The binder covers a mostly helical face of an acyl carrier protein from Phyllobacteriaceae. A hydrophobic strip of isoleucine, leucine and methionine side chains runs across this face, bordered by acidic residues and a few basic ones.

Target sequence: MRNNTAHTHLDDSVSAVRQMVADILLMPVERVDCHCELAQLPDWDSIVHLTLLMVIEERTGTELDIRKLKSTSSVAEVARMLDRPAATLH

The starting design is an 88-residue, three-helix minibinder: SDDDEEDELIKEFIRGLDEAADEIKAAAGGDDDDEVEGFLRAADQLRRYLEARLRGGSSSSSDERRQARRALAQFRRLYRELKRRFAQ

Predicted starting complex, target first:
């Protein structure tokens, strides 16, 4: 019996954010480290940062609290924010 | 405060746009072709969107966000092309 409904949902969120970052940076998804700070990824800059914000806001359909998406965050941390109750995404 | 942190991040985005635009203007040296013009228009659209977000306090509409995403995609595509063109 799978006790992984919540884990499967979080894993899907990590995979989605990882793919977003990979697409933005134009690199293979397997090269996106999910645990380092976003700022440590190759060619990360403020325009990449803005792009990720806009992609996530499209996904959620609402304005993101941009203080929650800092360049010191990791892919895994961003994914956690997206799985939190709506109060963290409003 | 939380509003101050959000404002500073938006200002950082605007500075990044302005720096890229200044780089391309300097590299173009007054050479005013369709790619340079398109790039600067996209940067302007994004700048205005971010300034409105900084001043307005209210949510942007889905149409405004979609337009900003298109402008950002155009900005990024043209920036890469122009950097390649001017780098030799």
């Amino acid at each position: 019996m799978r006790n992984n409904t919540a884990h499967t949902h979080l894993d899907d969120s990590v995979s989605a954010v990882r793919q977003m970052v990979a697409d933005i940076l134009l690199m293979p998804v397997e090269r996106v480290d999910c645990h380092c700070e976003l700022a440590q990824l190759p060619d990360w800059d403020s325009i990449v940062h803005l792009t990720l914000l806009m992609v996530i806001e499209e996904r959620t359909g609402t304005e993101l609290d941009i203080r929650k998406l800092k360049s010191t965050s990791s892919v895994a941390e961003v994914a956690r924010m997206l799985d939190r109750p709506a109060a963290t995404l409003h | 405060s939380d509003d101050d942190e959000e404002d500073e991040l938006i200002k950082e985005f605007i500075r990044g746009l302005d720096e890229a635009a200044d780089e391309i203007k300097a590299a173009a040296g007054g050479d005013d072709d369709d790619e340079v013009e398109g790039f600067l228009r996209a940067a302007d659209q994004l700048r205005r969107y971010l300034e409105a977000r900084l001043r307005g306090g209210s949510s942007s509409s889905s149409d405004e966000r979609r337009q900003a995403r298109r402008a950002l995609a155009q900005f990024r595509r043209l920036y890469r092309e122009l950097k390649r063109r001017f780098a030799q």

All structures and binding effects here are computed predictions, not measurements. Swaps always refer to the binder, and each mutant is built on and compared with the best design so far, initially the starting one.

With D2E and E12M, both in helix 1, computed binding stays about level. Glu2 keeps the salt bridge and backbone hydrogen bond that Asp2 makes with target Arg67. Met12 lies against target Ser46 and His49, where Glu12 only grazes Ser46, while binder Arg65 loses its hydrogen bond to target Gly61. Neither swap is kept.

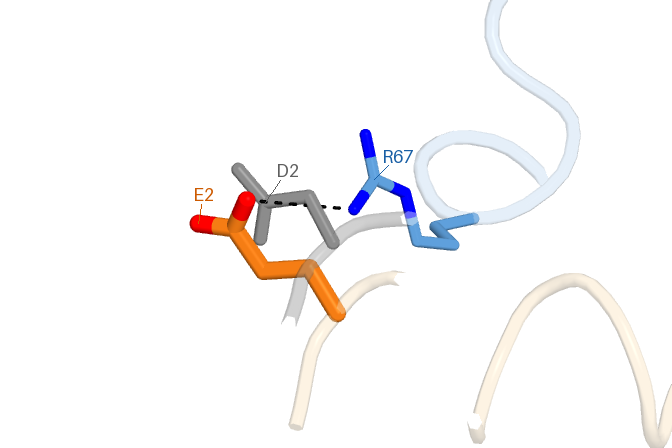
D2E beside target Arg67, with the old side chain gray, the new one orange and the target blue. The close-ups each come from a single predicted structure, whose polar contacts are dashed; the description keeps to bonds found in a majority of the models.

Combining F13D in helix 1 with L72F in helix 3 is predicted to impair binding severely, and the binder can no longer be placed reliably. Originally Phe13 rests on target Ser46, His49 and Leu50, and Leu72 on target Leu50, Thr51 and Met54. Burying a charge or crowding that strip could each explain the result.

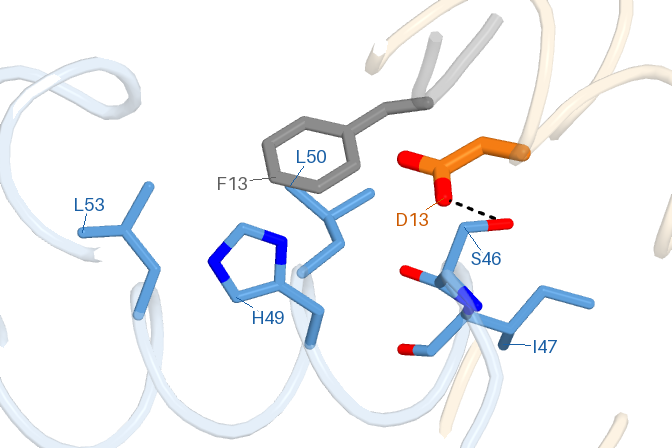
F13D with target Ser46, Ile47, His49, Leu50 and Leu53.

The mutant carrying E12W and R69E is about equal by the score. Trp12 spreads over target Asp45, Ser46, His49 and Ser71. In helix 3, Glu69 still touches target Met54 but replaces a salt bridge to target Glu58 with like charges, and binder Tyr49 and Ser60 lose contacts. Gains and losses may cancel, and the starting design stays.

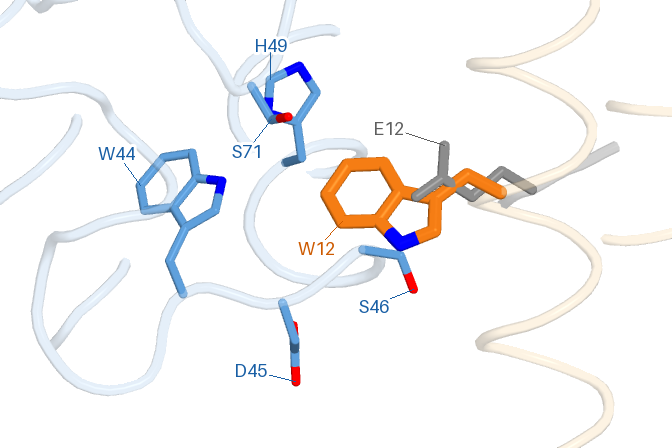
E12W with target Trp44, Asp45, Ser46, His49 and Ser71.

R53H in helix 2 plus R76F in helix 3 gives a far poorer predicted binder. His53 touches target Ile66 but gives up the arginine's salt bridge to target Glu57. Phe76 meets target Ile24 and Thr51 but cannot donate Arg76's hydrogen bond to the Ile24 backbone. Binder Ser60 also lets go of target Glu63, so the new packing apparently fails to repay the polar losses.

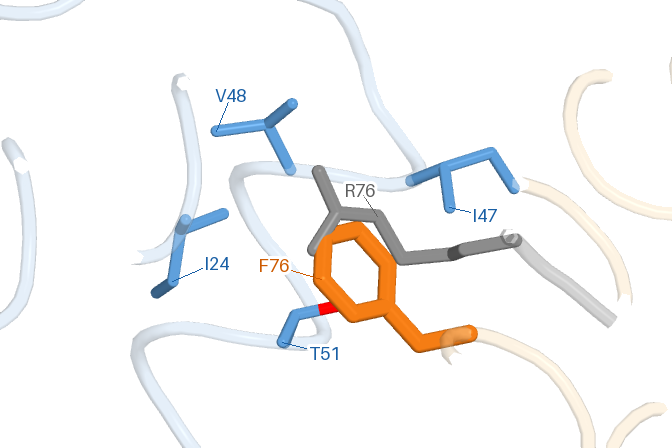
R76F with target Ile24, Ile47, Val48 and Thr51.

Computed binding goes down sharply with L46V in helix 2 and A68E in helix 3. Position 46 only brushes the target either way. Glu68 touches target Met54 as Ala68 does, but brings a charge to a greasy spot, which may be costly. Binder Ser60 and Arg65 also lose their hydrogen bonds to the target loop.

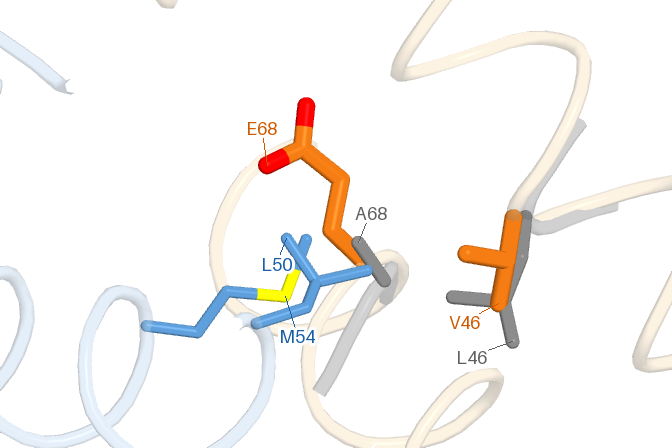
A68E and L46V with target Leu50 and Met54.

R69K and F75G, both in helix 3, are far inferior by the score, leaving no trustworthy model of the complex. Lysine preserves the charge that Arg69 offers target Glu58. Glycine removes the ring covering target Ile47 and favors helices poorly, making it the likelier culprit, though the pair doesn't prove that.

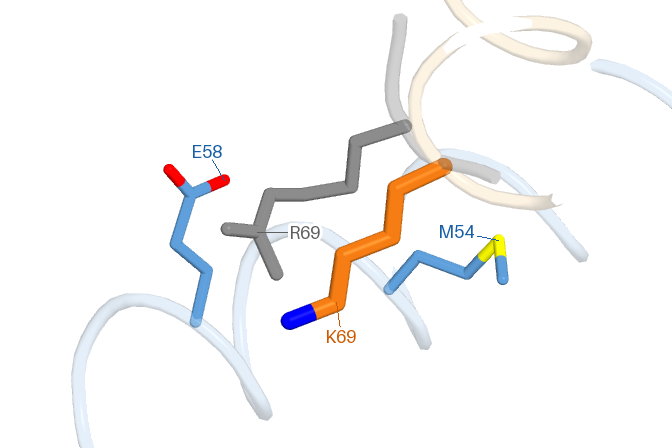
R69K with target Met54 and Glu58.

Pairing D2Y with R76M is predicted to impair binding greatly. Tyr2 retains the backbone hydrogen bond to target Arg67 but cannot form the salt bridge. Met76 stays on target Ile47 and loses the hydrogen bond to target Ile24. Binder Arg80 takes over that bond, apparently without making up for the changes, and binder Ala68 leaves target Met54.

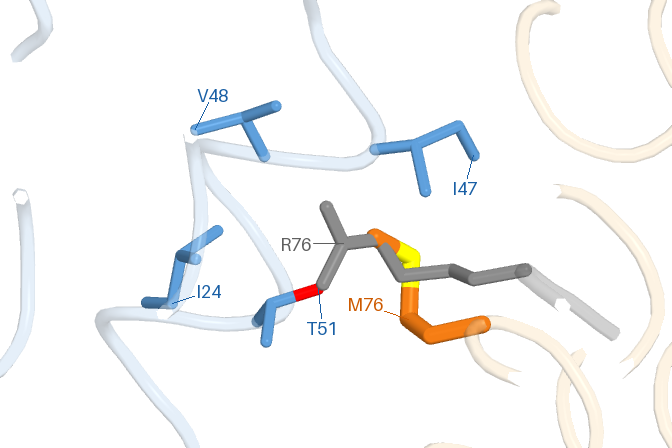
R76M with target Ile24, Ile47, Val48 and Thr51.

D2P with F13Y makes a much poorer predicted binder. Pro2 scarcely reaches target Arg67, losing both polar links. Tyr13 keeps the phenylalanine's contacts, adds target Ile66 and hydrogen bonds to target His49, while binder Ser60 and Arg65 each lose a hydrogen bond. Extra contacts at one position evidently don't guarantee a better whole.

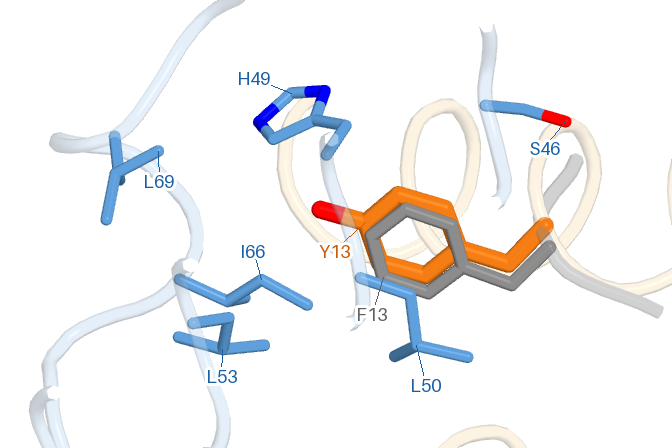
F13Y with target Ser46, His49, Leu50, Leu53 and Ile66.

With L9I in helix 1 and Y79R in helix 3, computed binding goes up. Ile9 keeps the leucine's contact with target Ile66 and drops the one with target His49. Tyr79 has no stable partner, whereas Arg79 forms a salt bridge with target Asp45, a plausible source of the gain, although the swaps aren't separated. Binder Arg53 also reaches target Ile66, while binder Arg65 loses its hydrogen bond. This mutant becomes the best design so far.

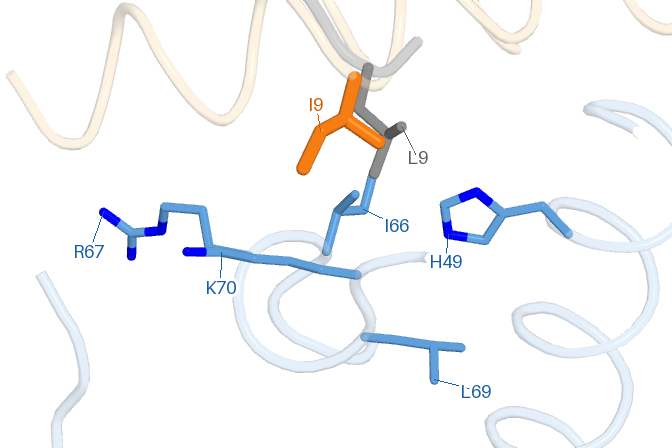
L9I with target His49, Ile66, Arg67, Leu69 and Lys70.

On that new background, D2L with F13Y is inferior by the score. Leu2 loses hold of target Arg67, while Tyr13 adds target Ser46 to the ring's contacts with His49, Leu50 and Leu53. The missing salt bridge is a reasonable suspect, but both mutants with Tyr13 also remove it, so the tyrosine's own effect is unknown.

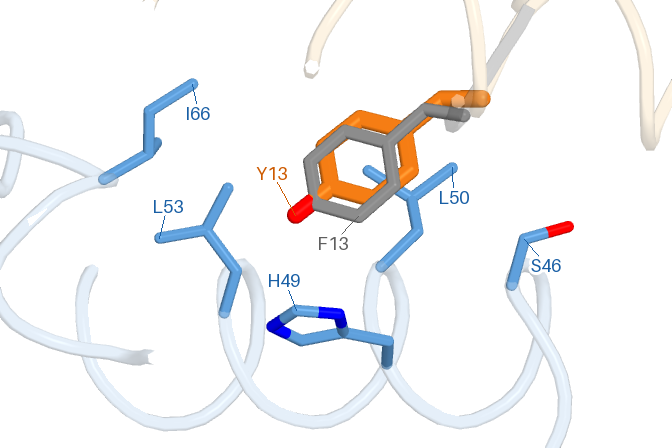
F13Y with target Ser46, His49, Leu50, Leu53 and Ile66.

E6D in helix 1 together with R53K is predicted to impair binding. Asp6 gains a salt bridge to target Arg67 and avoids Glu6's close approach to target Asp65. However, Arg53 by now bridges target Glu57 and Glu63, lies against Ile66 and hydrogen bonds to the Leu64 backbone, and Lys53 keeps only the Glu63 bridge. Arginine's broad guanidinium group can serve several partners at once, which probably matters here.

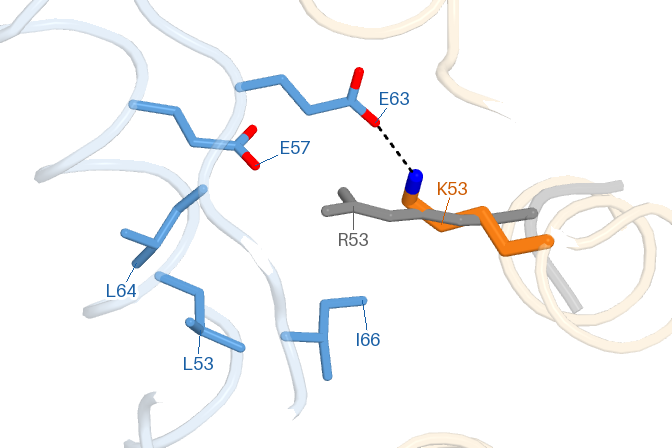
R53K with target Leu53, Glu57, Glu63, Leu64 and Ile66.

When E12F accompanies R53K, computed binding goes down steeply. Phe12 settles on target Ser46, but Lys53 hardly meets target Glu63 and the rest of the arginine's network is gone. Since other large residues at position 12 appear in neutral mutants, suspicion again falls on losing Arg53.

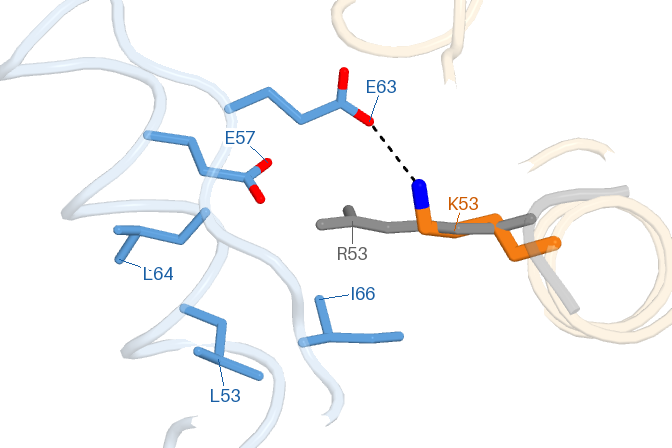
R53K with target Leu53, Glu57, Glu63, Leu64 and Ile66.

The mutant with I9L and, in helix 2, L50F is a far poorer predicted binder. The restored Leu9 makes no lasting contact, whereas Ile9 touches target Ile66. Binder Leu50 faces the target's own Leu50, and Phe50 extends to target Met54 as well. The ring may shift the docking: binder Arg76 and Arg80 gain contacts, but Glu5, Phe13 and Tyr49 lose theirs with target Lys70, Leu53 and Met54, respectively.

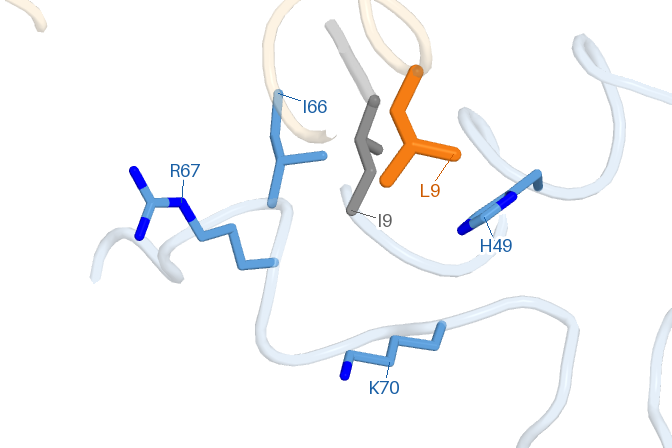
I9L with target His49, Ile66, Arg67 and Lys70.

I9V plus L50P is predicted to impair binding drastically, and no dependable binding mode emerges. Valine has less reach toward target Ile66. Proline removes the leucine facing target Leu50 and probably disrupts helix 2, a likelier explanation than one missing carbon.

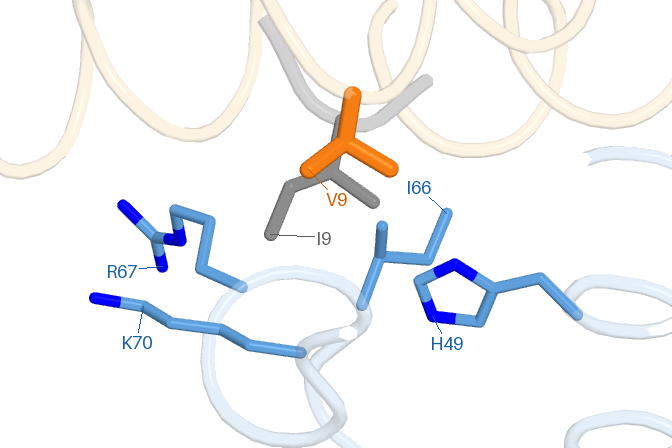
I9V with target His49, Ile66, Arg67 and Lys70.

L17M in helix 1 with Y49M in helix 2 is far inferior by the score, again without a reliable placement. Leu17 normally sits against target Ile47 and Tyr49 against target Met54. Flexible methionines may hold these shapes less well, but there are no new contacts to test that idea.

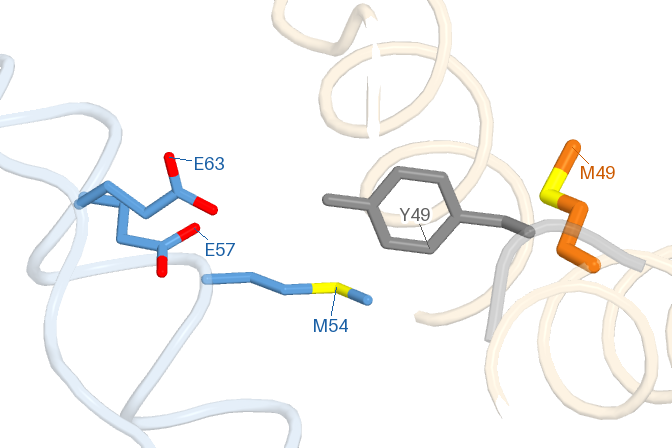
Y49M with target Met54, Glu57 and Glu63.

Making E6A and, in helix 2, A43G yields a better predicted binder. Ala6 still touches target Arg67 without putting a negative charge near target Asp65, and binder Arg65 regains its hydrogen bond to the target's Gly61 backbone. Position 43 has no consistent target contact before or after. Relieved repulsion is a sensible reading, though an indirect effect of the glycine is possible. Both swaps join the best design so far.

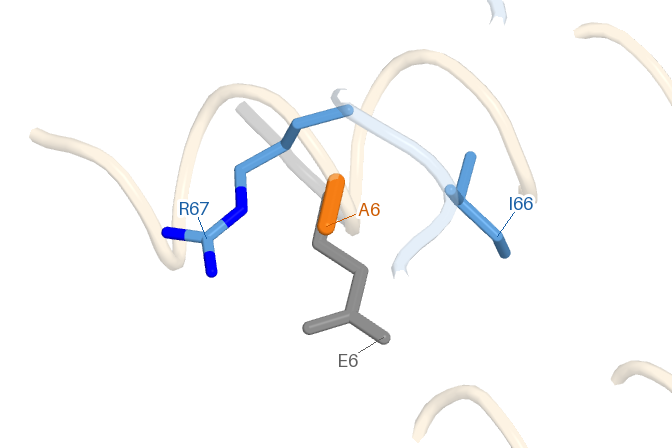
E6A with target Ile66 and Arg67.

D7A in helix 1 and L54A in helix 2 leave computed binding essentially unchanged. Neither position engages the target steadily with either side chain, which fits the result, and the swaps are not carried forward.

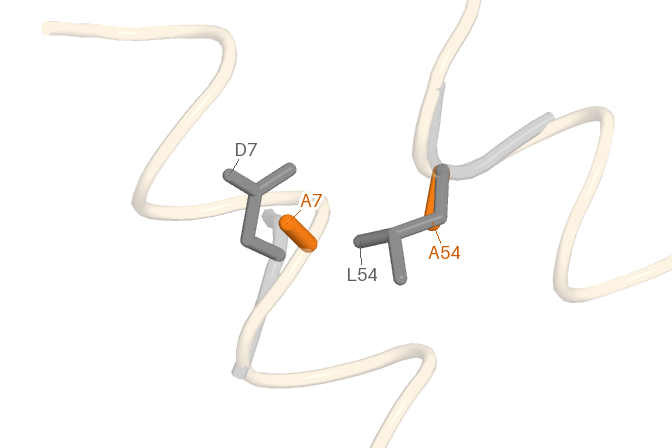
D7A and L54A, with no target residue close enough to be drawn.

The best design overall carries E6A, L9I, A43G and Y79R. It is a far better predicted binder than the start, and its interface is modelled with confidence: SDDDEADEIIKEFIRGLDEAADEIKAAAGGDDDDEVEGFLRAGDQLRRYLEARLRGGSSSSSDERRQARRALAQFRRLRRELKRRFAQ

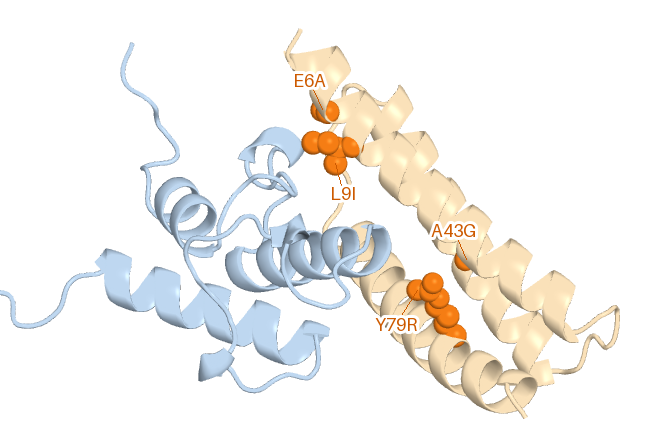
The final complex, with the target pale blue, the binder pale orange and the side chains that differ from the start as orange spheres.

For this target, the predictions favor a closely fitted hydrophobic center. Binder Phe13, Leu50 and Leu72 surround target Leu50, Leu17 and Phe75 cover target Ile47, Tyr49 and Ala68 meet target Met54, and Ile9 and Ile10 lie on target Ile66. Around the rim, they favor binder arginines: at 53 for target Glu57 and Glu63, at 79 for Asp45, and at 76 and 65 for backbone hydrogen bonds. Binder Arg69 pairs with target Glu58 but seems more negotiable, and binder Ser60 hydrogen bonds to target Glu63.

Near target Arg67, the preference is for an acid at binder position 2 and a small neutral residue at 6, while positions 7, 12 and 54 look tolerant. Because every swap comes paired, these assignments remain inferences. The computed results argue against putting charge, extra bulk, proline or glycine at the central contacts, and against shortening Arg53 or trading the rim's polar links for more hydrophobic contact.